User: I have a 67-residue minibinder against a STAS domain-containing protein from Halobacteria. How does the starting design sit?

Target: MNDDTHLSLMRVGENMIASLPPHPSDSTIDELQERVLTRLNQTDAERINGVILDVESVQTVDSFFARTIVETAKMVELMGVRPVLVGISPPIAITATELGFDLGNIDTALNTDTALDMLSDDIQ

Starting design: QQPSKETRRRIFRELLRIALKYRDSGGSEEEAEAALEEIFDEEGLSPSERSEMLRLALRFLRRRRRR

Reply: The structures and binding effects described here all come from computation, not from experiments. The binder docks through its first and third helices. Its Arg9, Phe12, Arg13, Leu16, Met53 and Leu56 cover a hydrophobic patch formed by target Met75, Leu78 and Met79, while its Phe60 rests on target Gln33, Glu34 and Leu37. Around the edge, binder Arg23, Glu52, Arg59 and Arg63 form salt bridges with target Glu34, Lys74, Glu71 and Asp30, respectively.

User: What does R63Y do to the binder?

Reply: This candidate is expected to be a weaker binder. Arg63, in the binder's tail, pairs with target Asp30 and hydrogen-bonds to Gln33. Tyrosine cannot keep the charge pair, but the candidate has no reliable docked structure, so the cause is uncertain. The starting design remains the running best.

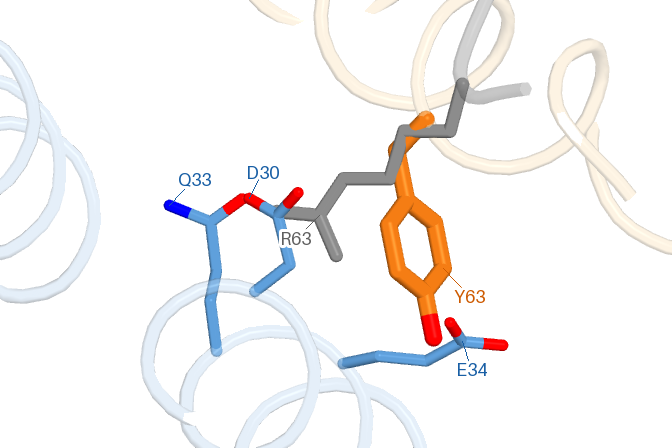
R63Y near target Asp30, Gln33 and Glu34, overlaid on the earlier pose, with the old side chain gray, the new one orange and target residues blue. In every panel, a dashed line is a polar contact in that particular model; the text counts only contacts that most of the models share.

User: What about R9V?

Reply: The modelled interaction gets stronger, and this becomes the running best. In the binder's first helix, valine lies against target Met79 and Gly80 just as arginine does. A compact nonpolar side chain may suit this uncharged spot better than a long, charged one.

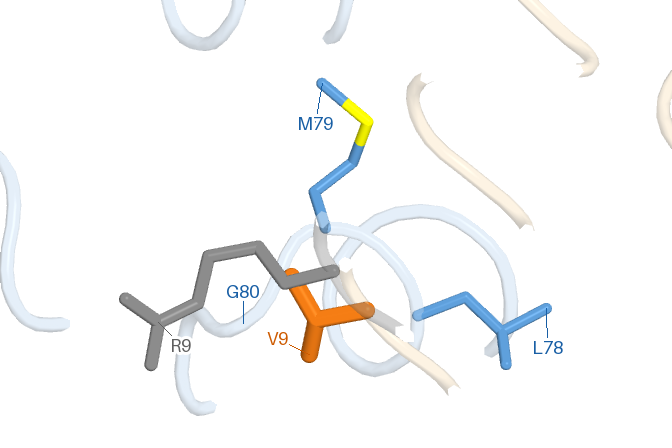
R9V beside target Leu78, Met79 and Gly80.

User: And R13W together with R59H?

Reply: The pair underperforms badly in silico and is dropped. In the running best, binder Arg13 hydrogen-bonds to the backbone of target Met79, while binder Arg59 bridges to Asp30 and Glu71 and hydrogen-bonds to Thr68. The replacements probably cannot reproduce these long polar reaches, but no dependable pose emerges, and neither substitution can be blamed individually.

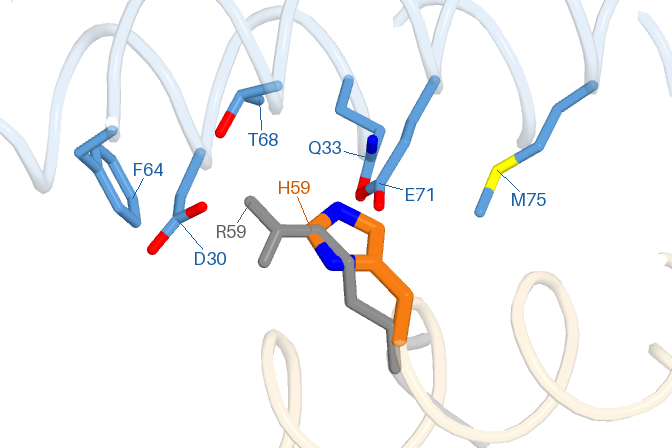
R59H overlaid on the earlier pose, among target Asp30, Gln33, Phe64, Thr68, Glu71 and Met75.

User: How does a candidate with I11A, L16I, R17G and R67Q fare?

Reply: It is expected to be a stronger binder, and all four substitutions carry forward. Binder Leu16 touches target Met79, whereas Ile16 also reaches Leu37. Gly17 grazes target Asn41, and binder Leu20 now settles against that residue, though binder Arg55 loses a salt bridge to Glu71. Positions 11 and 67 make no lasting contact before or after. Broader packing could explain the gain, but the credit belongs to the group.

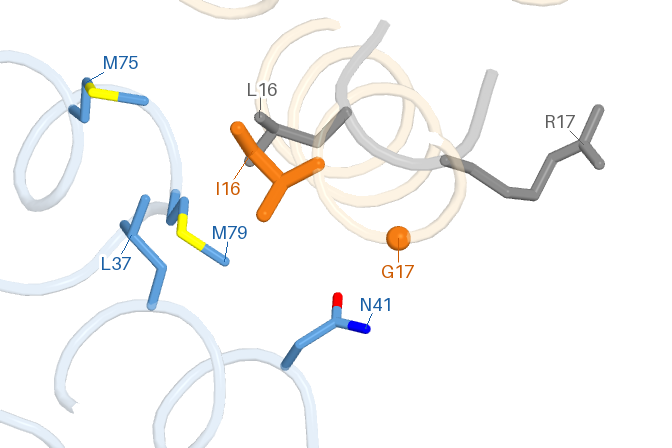
L16I and R17G with target Leu37, Asn41, Met75 and Met79.

User: What happens with F12L?

Reply: It is predicted to be very harmful, so Phe12 stays. The binder's ring spans target Met75, Leu78 and Met79. With leucine there is no trustworthy pose to inspect, but a shorter, branched side chain may fail to fill that space.

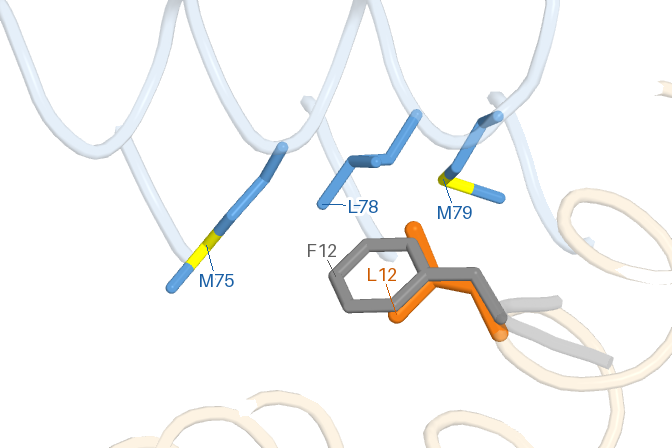
F12L at target Met75, Leu78 and Met79.

User: How about R63F?

Reply: It is predicted to be harmless, with no real gain, so Arg63 stays. Phenylalanine keeps arginine's packing against target Asp30 and Phe64 but gives up the salt bridges to Asp30 and Glu71 and the hydrogen bond to Gln33. Elsewhere, binder Gln67 gains a hydrogen bond to Asp30, and binder Glu52 parts from Lys74. The charge at 63 seems dispensable, which leaves the earlier tyrosine result unexplained.

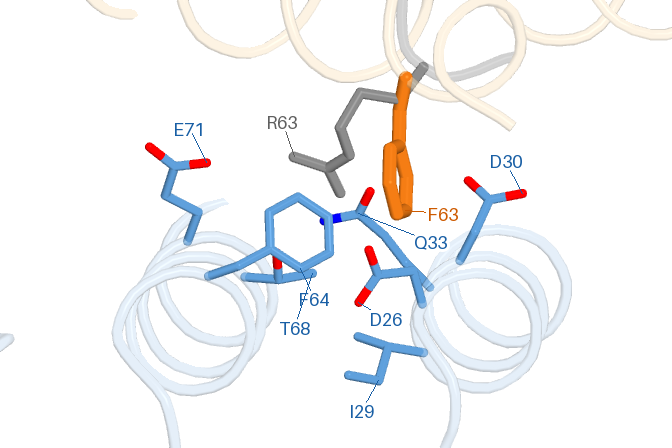
R63F among target Asp26, Ile29, Asp30, Gln33, Phe64, Thr68 and Glu71.

User: What does F40L do?

Reply: It outperforms the running best in silico and takes its place. Position 40, in the binder's second helix, has no stable target contact with either side chain. Binder Arg55 regains its salt bridge to target Glu71 while nearing the like-charged Arg67, and binder Glu52 loses its bridge to Lys74. These shifts do not clearly explain the gain, which may come from how the binder's own helices pack.

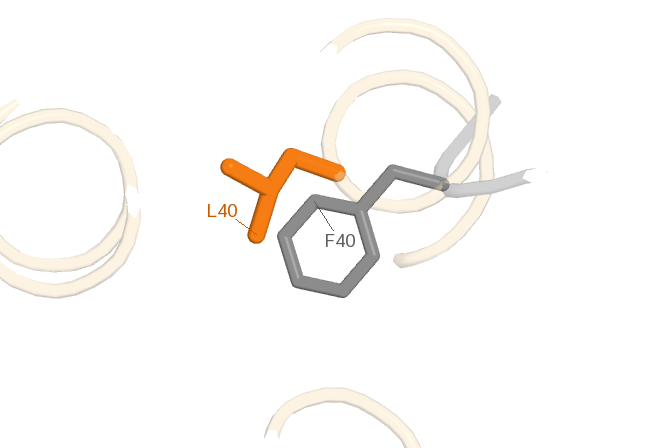
F40L, with no target residue near enough to draw.

User: And L56Y?

Reply: The modelled interaction gets weaker, so Leu56 is retained. From the binder's third helix, leucine contacts target Glu71, Lys74 and Met75. Tyrosine keeps these and adds Leu78, but binder Arg23 loses a salt bridge to Asp30, and binder Arg59 comes away from target Arg67. The larger ring may displace its neighbours, costing more than it adds.

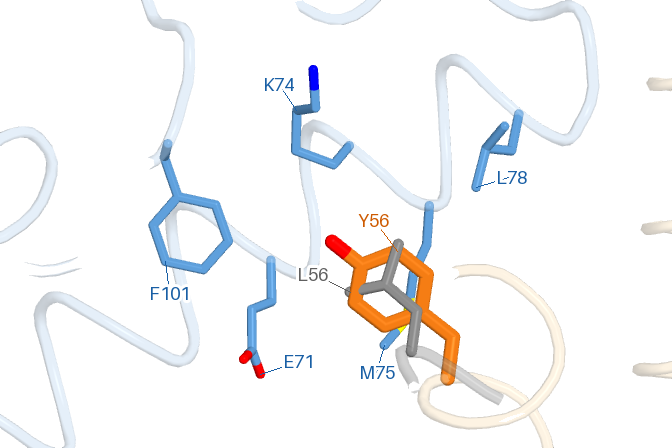
L56Y with target Glu71, Lys74, Met75, Leu78 and Phe101.

User: What is the effect of M53R?

Reply: It is expected to hurt, and this candidate is set aside. Methionine and arginine both lie against target Leu78 from the binder's third helix, but binder Arg55 loses its bridge to Glu71. The added charge may be awkward in its present surroundings, though the contacts say little.

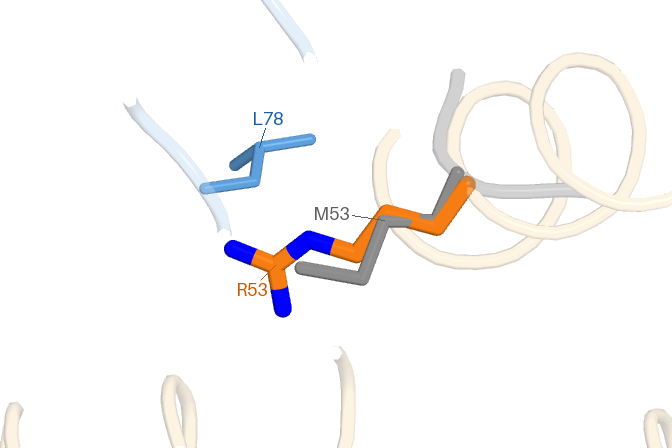
M53R next to target Leu78.

User: How does F12Y compare?

Reply: This candidate is expected to be a much weaker binder and is not kept. Tyrosine touches target Met75, Leu78 and Met79 as phenylalanine does, yet binder Arg23 loses Asp30 and binder Arg59 loses target Arg67. The extra hydroxyl plausibly fits poorly in a nonpolar patch and shifts the whole binder.

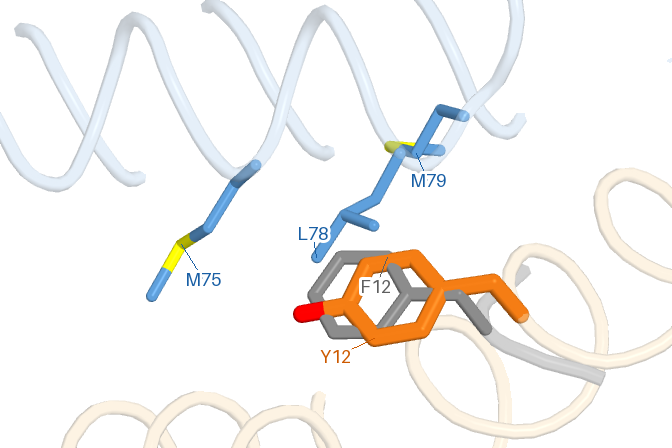
F12Y against target Met75, Leu78 and Met79.

User: What about V9D?

Reply: It underperforms in silico, so Val9 remains. Aspartate still meets target Met79 and Gly80, but binder Arg55 loses its bridge to Glu71, and binder Arg63 no longer packs against Asp30. Since valine ranks above both arginine and aspartate, this spot appears to prefer an uncharged side chain.

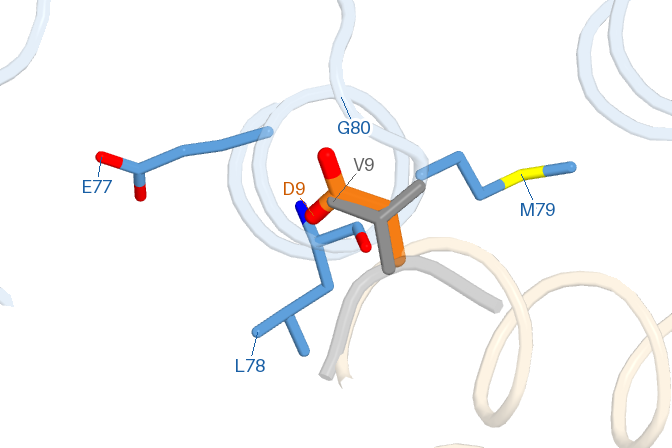
V9D near target Glu77, Leu78, Met79 and Gly80.

User: What if E43V and M53R are combined?

Reply: Together they are predicted to be helpful, and both enter the running best. Position 43, in the binder's second helix, stays clear of the target as either glutamate or valine. Arg53 rests on target Leu78 as methionine does, and binder Arg55 is no longer close to the like-charged target Arg67. Because M53R alone underperforms on the same background, E43V makes the difference, perhaps through the binder's own fold. Whether Val43 needs Arg53 is unknown.

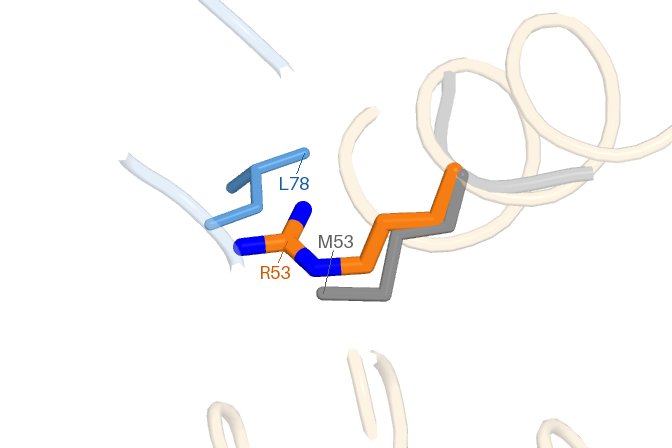
M53R in the paired candidate, beside target Leu78.

User: What does F12M do?

Reply: The modelled interaction is essentially unchanged, and Phe12 stays. Methionine covers the same target Met75, Leu78 and Met79, although binder Arg63 loses its bridge to Asp30. Long, flexible and nonpolar, methionine can probably mould to the space the ring fills, so aromaticity does not seem essential.

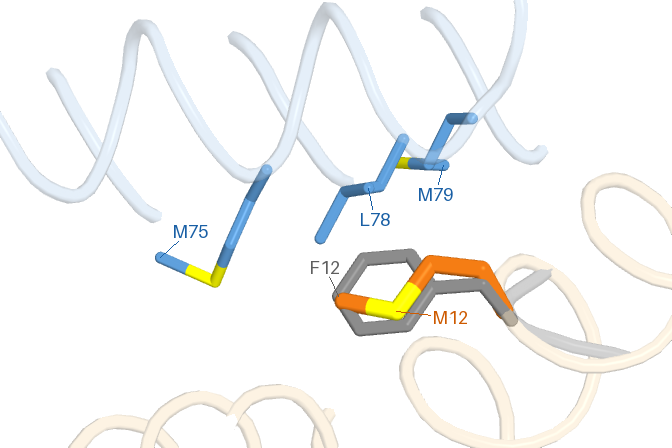
F12M with target Met75, Leu78 and Met79.

User: How do V9H, F12Y, R55S and R63D do together?

Reply: They are expected to hurt severely, and none is kept. Binder His9 and Tyr12 retain their predecessors' contacts around target Met79. Ser55 loses arginine's faint touch on target Phe101, and Asp63 replaces a salt bridge to Asp30 with a glancing contact between like charges. Binder Leu20 and Leu56 gain packing on Asn41 and Lys74, respectively. F12Y is a likely contributor given its earlier result, but the effects cannot be separated here.

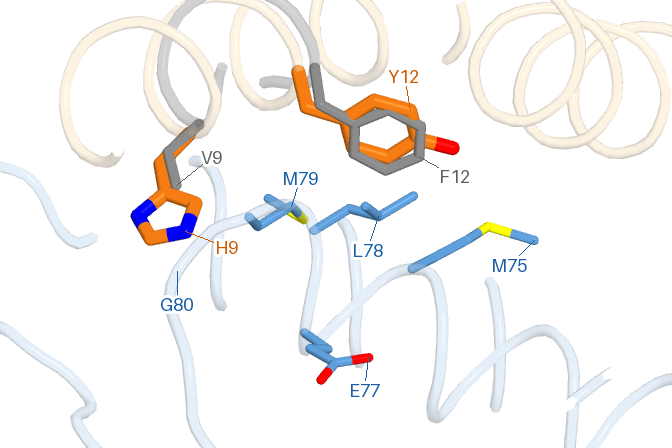
F12Y and V9H near target Met75, Glu77, Leu78, Met79 and Gly80.

User: And L20W, R59Q, F60L and R65L?

Reply: The modelled interaction gets weaker, leaving the running best unchanged. Binder Trp20 presses on target Glu34, Leu37 and Thr38, which leucine only brushes, and binder Arg13 gains contact with Asn41. However, Gln59 reduces the Glu71 salt bridge to a hydrogen bond. Leu60 keeps Gln33, Leu37 and Met75 but loses Glu34, and Leu65 gives up arginine's salt bridge to that same glutamate. Poorer pairing with the target's acidic residues may outweigh the new packing, though no single substitution is isolated.

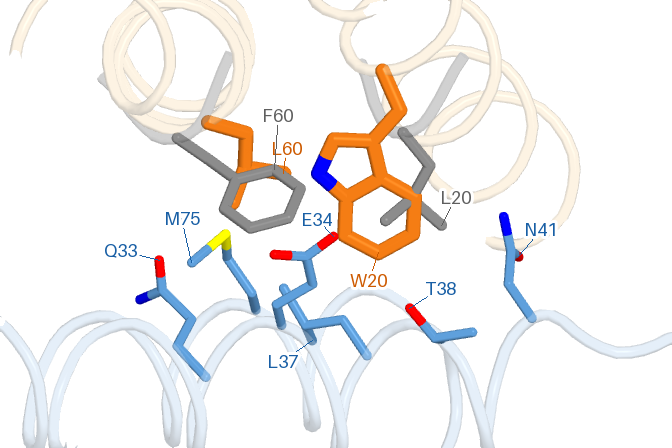
F60L and L20W with target Gln33, Glu34, Leu37, Thr38, Asn41 and Met75.

User: What does F12L do on the current running best?

Reply: It again underperforms by a wide margin in silico and is discarded. Where phenylalanine sits on target Met75, Leu78 and Met79, leucine yields no credible pose. Set beside the methionine result, this suggests that reach and shape matter as well as hydrophobicity.

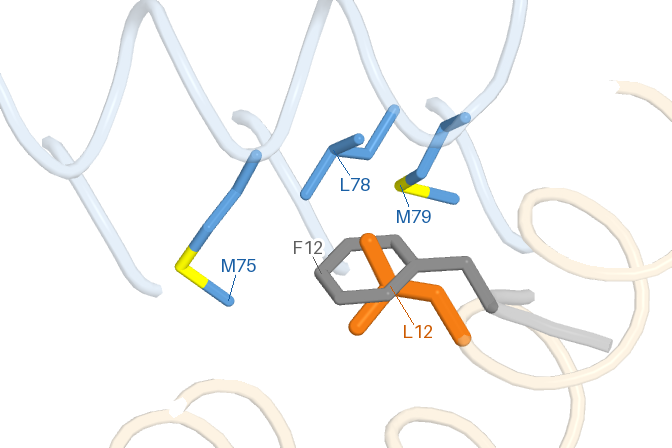
F12L in this background, at target Met75, Leu78 and Met79.

User: And F12P?

Reply: Proline is predicted to be very harmful and is not adopted. No reliable complex emerges. It likely leaves the ring's place on target Met75, Leu78 and Met79 empty, and its missing backbone amide hydrogen may also distort the binder's first helix.

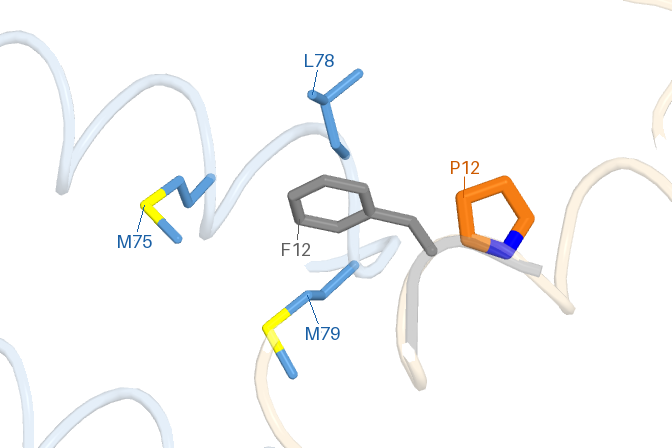
F12P overlaid on the earlier pose, by target Met75, Leu78 and Met79.

User: What about R63L?

Reply: It is predicted to be neutral, so Arg63 stays. Leucine trades the salt bridge with target Asp30 for packing on Phe64, and binder Arg23 gains packing on Glu34. As with phenylalanine, nonpolar contact seems able to stand in for the charge pair.

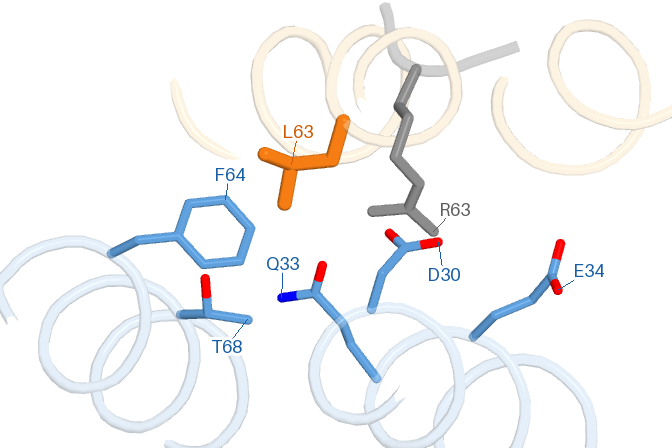
R63L among target Asp30, Gln33, Glu34, Phe64 and Thr68.

User: Which design comes out best overall, and what does this target want?

Reply: The best carries R9V, I11A, L16I, R17G, F40L, E43V, M53R and R67Q. It has a confidently modelled interface and is expected to be a much stronger binder than the start.

Final design: QQPSKETRVRAFRELIGIALKYRDSGGSEEEAEAALEEILDEVGLSPSERSERLRLALRFLRRRRRQ

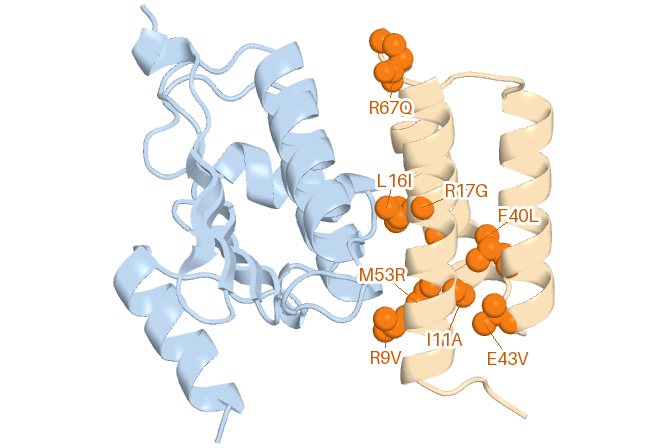
The final complex, with the target pale blue, the binder pale orange and the side chains that differ from the start as orange spheres.

The predictions favor a closely fitted nonpolar centre over target Met75, Leu78 and Met79. Binder position 12 is the most sensitive one tested, suiting phenylalanine or methionine. Around it, they favor valine at 9 and leucine at 56, while Ile16 and Phe60 extend the packing to target Leu37, though neither is tested alone.

At the rim, the favored design uses Arg13 to reach the backbone of target Leu40 and Met79, Arg59 to pair with Glu71, and Arg23 and Arg65 to pair with Glu34, with their individual worth unresolved. Position 63 accepts arginine, phenylalanine or leucine. Away from the interface, Leu40 and Val43 in the binder are favored too, the latter in company with Arg53.

The predictions argue against leucine, tyrosine or proline at 12, a charge at 9, tyrosine at 56 or 63, and arginine at 53 without Val43.